# Shaping an antibody interface against ribonuclease P protein

The starting design is an antibody Fv modelled against the ribonuclease P protein component from Coriobacteriia.

Target sequence: MQTIKSHQDFERVFTQGKRLNHPLIRMVICDCVSEGDPARVAFAAAKRLGNAVVRNRSKRVLREAARSCQLPIEGREIILFATPRTRSASPEEMREALQTLLRRARVAAPSARS

Starting design: VH: QVQLQESGPGLVKPSETLSLTCTVSGGSVLKGNVQLGWIRQPPGKGLEWIGSIVSSGRTEYNPSLKSRVTISVDTSKNQFSLKMNSMTAADTAVYYCARRDYKRSGSSSSGSGPDRDYWGQGTLVTVSS VL: QSALTQPPSVSGAPGQRVAISCTGSSAFNDYDYFVHWYQQLPRTAPKLLIYGNDIRRSGVPDRFSGSQSGTSASLVITGLQPEDEADYFCQSLIFFLYRRVFGTGTKVTVL

Predicted structure:
């Protein structure tokens, strides 16, 4: 899974992308992938959510949800943000939350493998 | 090369509405991943972000100004505009329009984000009786 | 209002190093702190120097550098020259408020 690594790409996706919210995940999605550029995803956990252990767990939960929905999505760059509830959500709740956000963004959800 | 030019009145009476226009040349006002913005600077003071509009049409405004500010785009004239109601002496400032074009890093496209930050020369707006 | 705080002024002799800090409240440090730097010469529009903490705009001398650590970002000018005398502003984004904020500004004086 390719990831968004640079600050300038993170800001570009954040400022240009469509913003969608769910109690378990916040998402920004952008159809800003040019020909020859791979689709990417980033995982973010705000410092106010807690210490490094809490933040790393939140990011790990987001990564697993992304895998279960077969992110990245071709032609898209996506940032997934943890919420205070992310670290305690079940894998099924996270998968359903992400599927809901993708549907609201009008992205065809890939078949679930869970 | 993209260039920006502010136009509008240099003098506004208290309580009236300021209308400024930024004309874009050397490129389309909303082509690609762009952010168009307005910034002001009271004489001898710092920069204050007023608001912005992005390619999707989504606007963001400085919360302290939000109740009286509107930013819009006119693609047929290749312009974007600032409207600010209820002007007071505290609104006396140089007003800048600005544009940032976003490109993916490592892209085969020419130009990176830092090279695509454009500002107008600014226009002084004085609010006076 | 959330602020990006900069020292009001810094000074140095030609050839010296000066550093300008840009420190945000907790609203700015939710994610890895992300700051742009602008130079404003007298009676001119601000000009972008550094994008995304550390990327110099084309044509900016390499004596200008940026960095970030924790809740603070820094612009460093080495080999200070008379033409570096200007006002410097940081700018960042508050992600949950979706707004941009300029720092309070720093006047650099070359002695």
């Amino acid at each position: 899974m390719q990831t968004i690594k640079s600050h300038q790409d993170f800001e570009r996706v954040f400022t240009q992308g469509k913003r969608l919210n769910h109690p378990l995940i916040r998402m920004v999605i952008c159809d800003c992938v040019s020909e020859g550029d791979p689709a990417r995803v980033a995982f973010a956990a705000a410092k106010r959510l807690g210490n490094a252990v809490v933040r790393n767990r939140s990011k790990r939960v987001l990564r697993e949800a992304a895998r279960s929905c077969q992110l990245p999505i071709e032609g898209r760059e996506i940032i997934l943000f943890a919420t205070p509830r992310t670290r305690s959500a079940s894998p099924e709740e996270m998968r359903e939350a992400l599927q809901t956000l993708l549907r609201r963004a009008r992205v065809a959800a890939p078949s679930a493998r869970s | 090369q993209v260039q920006l030019q502010e136009s509008g009145p240099g003098l506004v009476k208290p309580s009236e509405t300021l209308s400024l226009t930024c004309t874009v040349s050397g490129g389309s006002v909303l082509k690609g991943n762009v952010q168009l913005g307005w910034i002001r600077q009271p004489p001898g003071k710092g920069l204050e972000w007023i608001g912005s509009i992005v390619s999707s049409g989504r606007t963001e405004y400085n919360p302290s100004l939000k109740s009286r500010v509107t930013i819009s785009v006119d693609t047929s004239k290749n312009q974007f505009s600032l409207k600010m109601n209820s002007m007071t002496a505290a609104d006396t400032a140089v007003y800048y329009c600005a544009r940032r074009d976003y490109k993916r890093s490592g892209s085969s496209s020419s130009g990176s984000g830092p090279d695509r930050d454009y500002w107008g020369q600014g226009t002084l707006v004085t609010v006076s009786s | 209002q959330s602020a990006l705080t900069q020292p009001p002024s810094v000074s140095g002799a030609p050839g010296q190093r000066v550093a300008i800090s840009c420190t945000g409240s907790s609203a700015f440090n939710d994610y890895d702190y992300f700051v742009h730097w602008y130079q404003q010469l007298p009676r001119t529009a601000p000009k972008l120097l550094i994008y995304g903490n550390d990327i110099r705009r084309s044509g900016v001398p390499d004596r200008f550098s940026g960095s970030q650590s924790g809740t603070s970002a820094s612009l460093v000018i080495t080999g200070l020259q008379p033409e570096d005398e200007a006002d410097y502003f940081c700018q960042s984004l508050i992600f949950f408020l979706y707004r941009r904020v300029f720092g309070t500004g720093t006047k650099v004086t070359v002695l």

Numbering runs sequentially along each chain. Both antibody chains meet the target helix bearing Glu11 and Phe14. The heavy chain also reaches target Gln16 and Arg19, while the light chain covers target Phe81 and Ala44 through Arg48. All structures here are models, and the binding outcomes are predictions drawn from them, not measurements. Each design is compared with the baseline, the best design so far.

## 1. Heavy-chain Val34Ala + Tyr102Ser and light-chain Asn53Asp

Swapped into the starting design, these substitutions are predicted to impair binding. Heavy-chain Tyr102 packs against target Glu11 and Arg12 and hydrogen-bonds to Glu11; serine keeps only the Arg12 contact. Heavy-chain Ala34 preserves a backbone hydrogen bond to target Gln16, and light-chain position 53 stays peripheral, so losing tyrosine is the likeliest cause. The baseline stands.

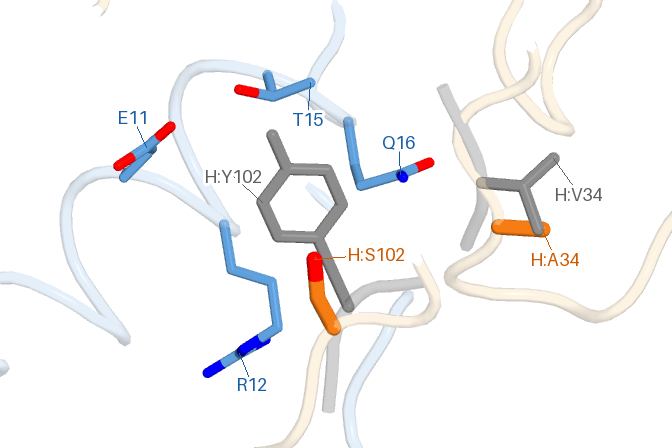
Heavy-chain Tyr102Ser + Val34Ala, with old side chains gray, new ones orange, and target Glu11, Arg12, Thr15 and Gln16 blue. Only one of the repeated predictions is pictured each time, with dashes for its possible hydrogen bonds; the description keeps to bonds found in a majority of the models.

## 2. Heavy-chain Arg104Lys and light-chain Phe95Asp

In predicted binding, this variant is impaired. Heavy-chain Lys104 gives up arginine's contacts, including a salt bridge to target Glu77, and settles against target Cys32 through Ser34. Light-chain Asp95 loses phenylalanine's packing with target Phe10 and Phe14, a hydrophobic patch probably unsuited to charge. The binder also shifts position. Neither substitution is kept.

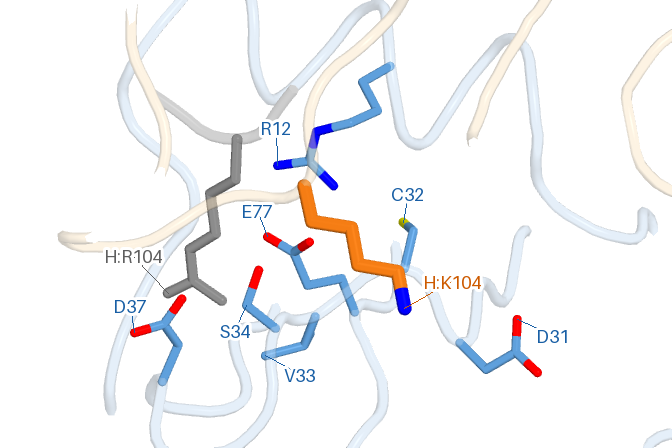
Heavy-chain Arg104Lys, with target Arg12, Asp31 through Ser34, Asp37 and Glu77.

## 3. Light-chain Phe95Ile + Phe96Glu

With this pair installed, the design is predicted to be a superior binder. Light-chain Ile95 stays against target Phe14 and exchanges Phe10 for Phe81. Where light-chain Phe96 merely rested on target Arg48, glutamate adds salt bridges to both Arg48 and Arg26. Hydrophobic fit and charge pairing may each contribute. This becomes the baseline.

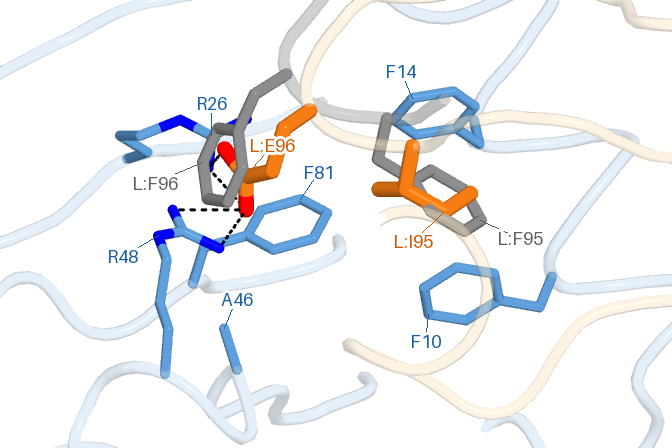
Light-chain Phe95Ile + Phe96Glu, with target Phe10, Phe14, Arg26, Arg48 and Phe81.

## 4. Light-chain Asp30Met + Tyr31Phe + Ile55Asp

These substitutions are expected to leave affinity roughly intact. Light-chain positions 30 and 31 release target Ala44 through Arg48 and Phe81, while light-chain position 55 remains off the interface. Light-chain Gly52 gains a backbone hydrogen bond to target His7, but the contacts do not explain why such losses are tolerated. The baseline stays.

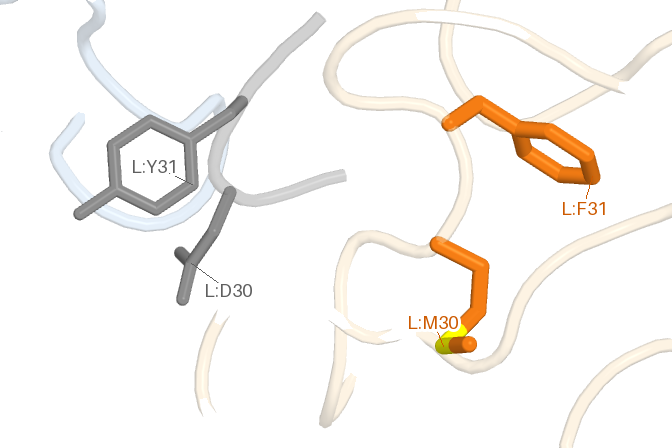
Light-chain Tyr31Phe + Asp30Met, with the old binder overlaid on the new pose and no target residue near enough to draw.

## 5. Heavy-chain Ser105Gly + Ser110Gly

Placed in the baseline, these glycines do not appreciably alter predicted binding. Heavy-chain Gly105 loses serine's side-chain hydrogen bond to target Asp9 but retains the backbone one, suggesting the hydroxyl is dispensable. Heavy-chain position 110 has no lasting contact in either form. The pair is not carried forward.

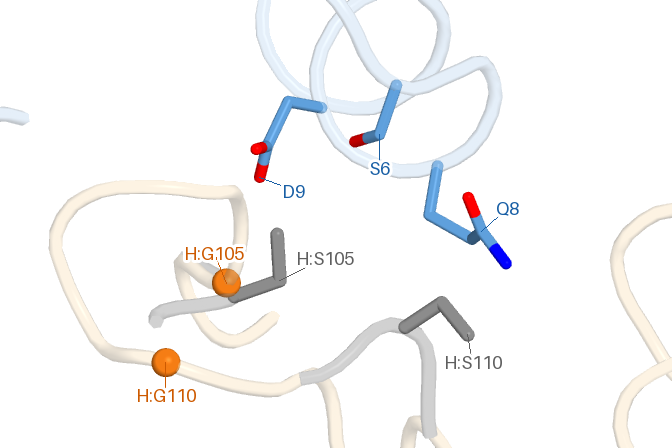
Heavy-chain Ser105Gly + Ser110Gly, with target Ser6, Gln8 and Asp9.

## 6. Heavy-chain Arg100Ala and light-chain Tyr98Asn + Arg100Lys

Modelled binding is impaired for this variant. Both arginines form salt bridges with target Glu11, and neither replacement does. Lysine keeps the charge, so arginine's reach and geometry may matter. Light-chain Asn98 still meets target Phe14 but loses tyrosine's contacts with Arg19 and Arg26. All three are set aside.

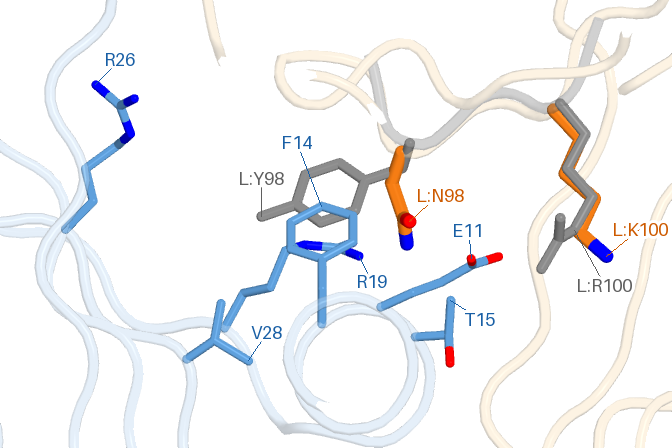
Light-chain Tyr98Asn + Arg100Lys, with target Glu11, Phe14, Arg19 and Arg26.

## 7. Heavy-chain Val54Ile and light-chain Phe34Ile

With both isoleucines in place, the antibody is expected to bind better. Heavy-chain Ile54, one carbon larger than valine, turns a glancing approach to target Gln16 into packing. Light-chain Ile34 keeps its contact with target His7 but leaves Glu11. Heavy-chain Lys103, Ser105 and Ser109 also gain hydrogen bonds to the target, so the benefit may be partly indirect. Both substitutions enter the baseline.

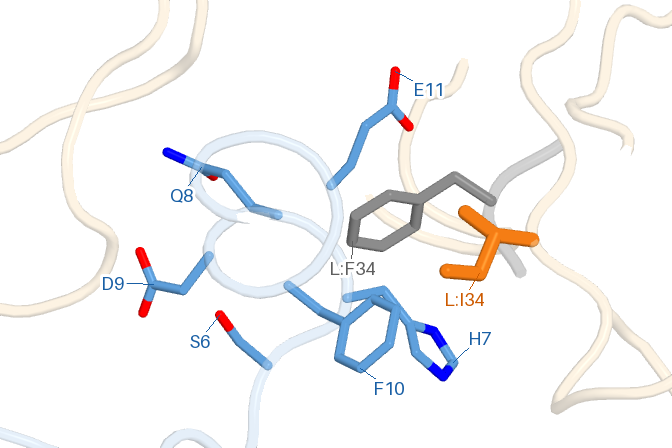
Light-chain Phe34Ile, with target Ser6 through Glu11.

## 8. Heavy-chain Ser110Phe and light-chain Asp30Arg

This pair is expected to lower affinity. Heavy-chain Ser110 now hydrogen-bonds to target Ser34; phenylalanine loses that bond, and other bonds from its loop disappear. Light-chain Arg30 still touches target Arg48 but forfeits aspartate's salt bridge and hydrogen bonds. Since design 4 tolerates methionine there, charge repulsion or the disturbed heavy-chain loop seems a likelier cause than the missing bridge. The baseline holds.

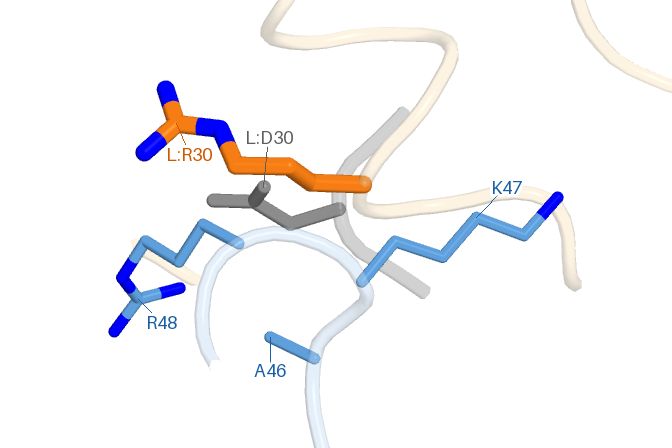
Light-chain Asp30Arg, with target Ala46, Lys47 and Arg48.

## 9. Heavy-chain Arg58Asn and light-chain Tyr98Ala

Introduced into the baseline, these substitutions weaken predicted binding. Heavy-chain Arg58 hydrogen-bonds to the backbone of target Thr15 and Gly17 and lies against Arg19 despite their shared charge; the shorter asparagine disengages. Light-chain Ala98 only grazes target Phe14 and Arg19, where tyrosine packed. Either loss could be responsible, and neither substitution is retained.

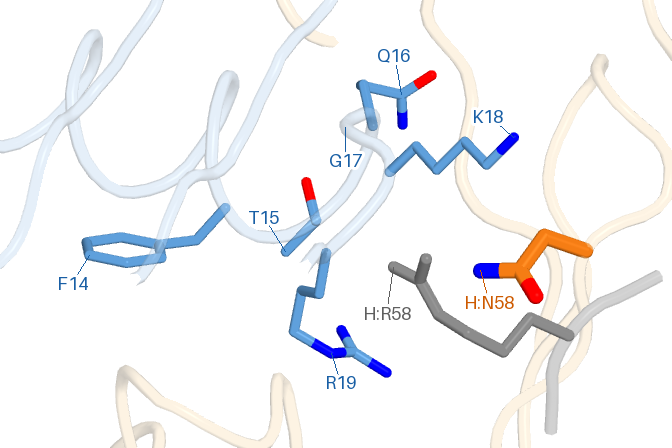
Heavy-chain Arg58Asn, with target Phe14 through Arg19.

## 10. Heavy-chain Gly32Arg + Lys103Arg and light-chain Asn29Asp

In computed binding, this variant is improved. Heavy-chain Arg32 hydrogen-bonds to the backbone of target Cys32 and Val33, whereas glycine only brushed Gln16. Heavy-chain Arg103 keeps lysine's backbone bonds to target Gln8 and Arg12. Light-chain Asp29 firms up a marginal contact with target Lys47, a complementary charge. The new contacts plausibly explain the gain, and all three join the baseline.

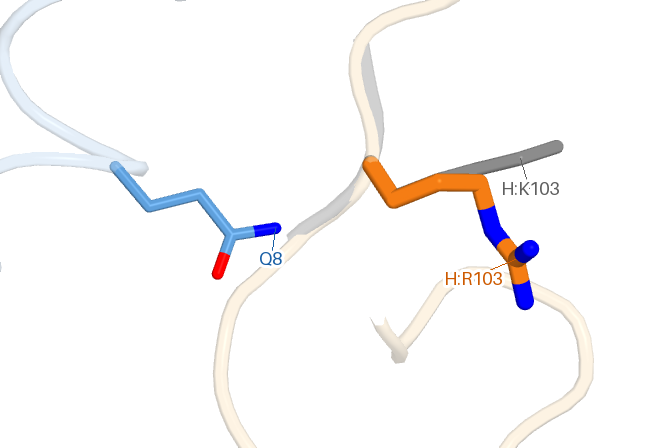
Heavy-chain Lys103Arg, with target Gln8.

## 11. Light-chain Tyr33Lys + Asn53Ser

Carrying these substitutions, the design is predicted to be a roughly equivalent binder. Light-chain position 33 makes no persistent contact before or after. Light-chain Ser53 loses asparagine's hydrogen bond to target His7, perhaps offset by light-chain Tyr31 and Ile95 settling against target Phe10. The baseline is unchanged.

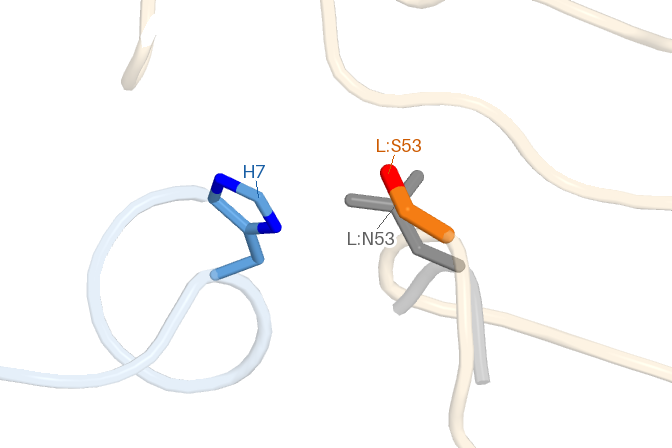
Light-chain Asn53Ser, with target His7.

## 12. Light-chain Ile34Pro + Glu96Asn

These substitutions are expected to leave affinity about the same. Light-chain Ile34 now touches target His7, Phe10 and Glu11. Proline retains only His7, but light-chain Tyr33 takes up the other two. Light-chain Asn96 replaces the salt bridge to target Arg48 with a hydrogen bond, suggesting a neutral polar partner can serve. Neither is adopted.

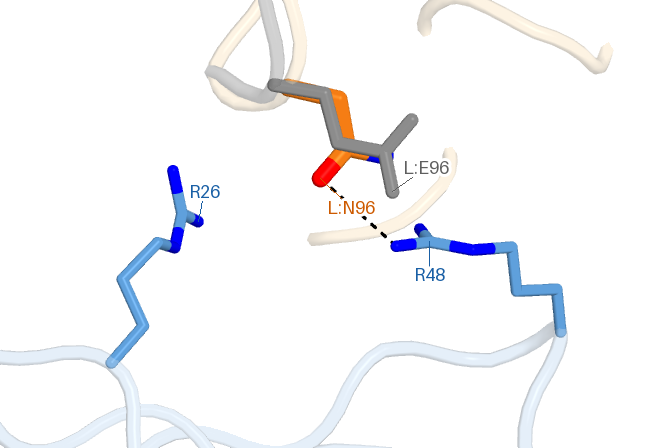
Light-chain Glu96Asn, with target Arg26 and Arg48.

## 13. Heavy-chain Glu60Arg + Gly111Glu

Swapped into the baseline, this pair impairs modelled binding. Heavy-chain Arg60 replaces a salt bridge to target Arg19 with a close approach of like charges, the probable penalty. Heavy-chain Glu111 adds packing against target Val33, but heavy-chain Arg104 loses its salt bridge to target Asp37, which may also count. The baseline remains.

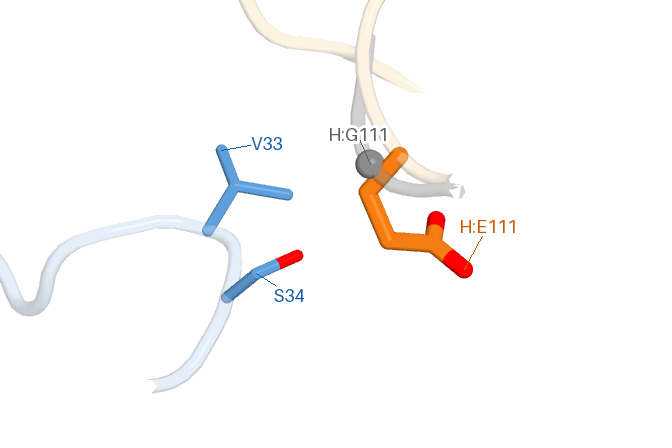
Heavy-chain Gly111Glu, with target Val33 and Ser34.

## 14. Heavy-chain Asn33Arg and light-chain Tyr51Ser

For this variant, predicted binding is weaker. Heavy-chain Arg33 keeps the backbone bond to target Gln16 and adds contacts with Arg12, Cys32 and Ser34, while heavy-chain Arg32 switches from target Cys32 and Val33 to Asp31. In the framework, light-chain Ser51 loses tyrosine's packing against target Gln8. That loss or the rearrangement may outweigh the additions. Neither substitution is kept.

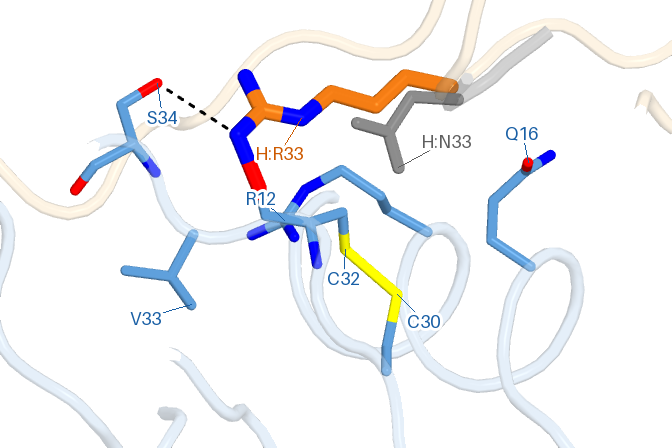
Heavy-chain Asn33Arg, with target Arg12, Gln16, Cys32, Val33 and Ser34.

## What the predictions favor

Design 10 is the best overall, with a confidently modelled interface and far better predicted binding than the start. It carries heavy-chain Gly32Arg + Val54Ile + Lys103Arg and light-chain Asn29Asp + Phe34Ile + Phe95Ile + Phe96Glu.

Final design: VH: QVQLQESGPGLVKPSETLSLTCTVSGGSVLKRNVQLGWIRQPPGKGLEWIGSIISSGRTEYNPSLKSRVTISVDTSKNQFSLKMNSMTAADTAVYYCARRDYRRSGSSSSGSGPDRDYWGQGTLVTVSS VL: QSALTQPPSVSGAPGQRVAISCTGSSAFDDYDYIVHWYQQLPRTAPKLLIYGNDIRRSGVPDRFSGSQSGTSASLVITGLQPEDEADYFCQSLIIELYRRVFGTGTKVTVL

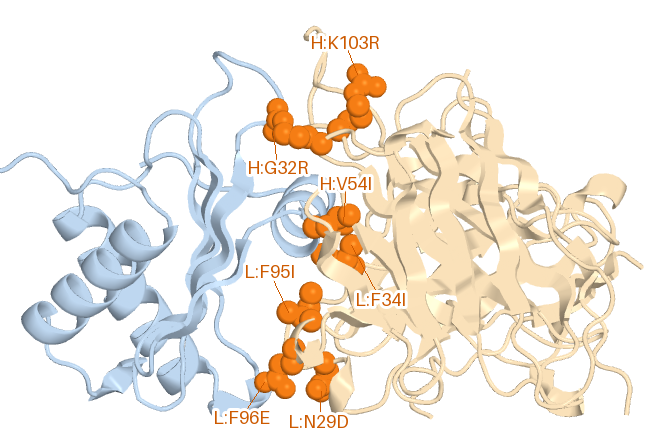
The final complex, with the target pale blue, the binder pale orange and side chains that differ from the start as orange spheres.

Because substitutions come in groups, preferences at single positions are inferences. The predictions favor surrounding target Glu11 with heavy-chain Tyr102 and arginine at position 100 of both chains, and covering target Phe14 with hydrophobic light-chain Ile95 and aromatic Tyr98. Heavy-chain Ile54 and light-chain Ile34 and Tyr51 supply further packing. Long arginines at heavy-chain positions 32 and 58 reach exposed target backbone, and heavy-chain Arg104 finds an acidic partner.

The target's basic residues favor acidic neighbors: heavy-chain Glu60 for Arg19, light-chain Asp29 for Lys47, and light-chain Asp30 and Glu96 for Arg48, although the last two tolerate neutral replacements in the combinations tried. The predictions argue against positive charge at heavy-chain 60 or light-chain 30, an acid at light-chain 95, and trimming the tyrosines and arginines gathered around the target helix.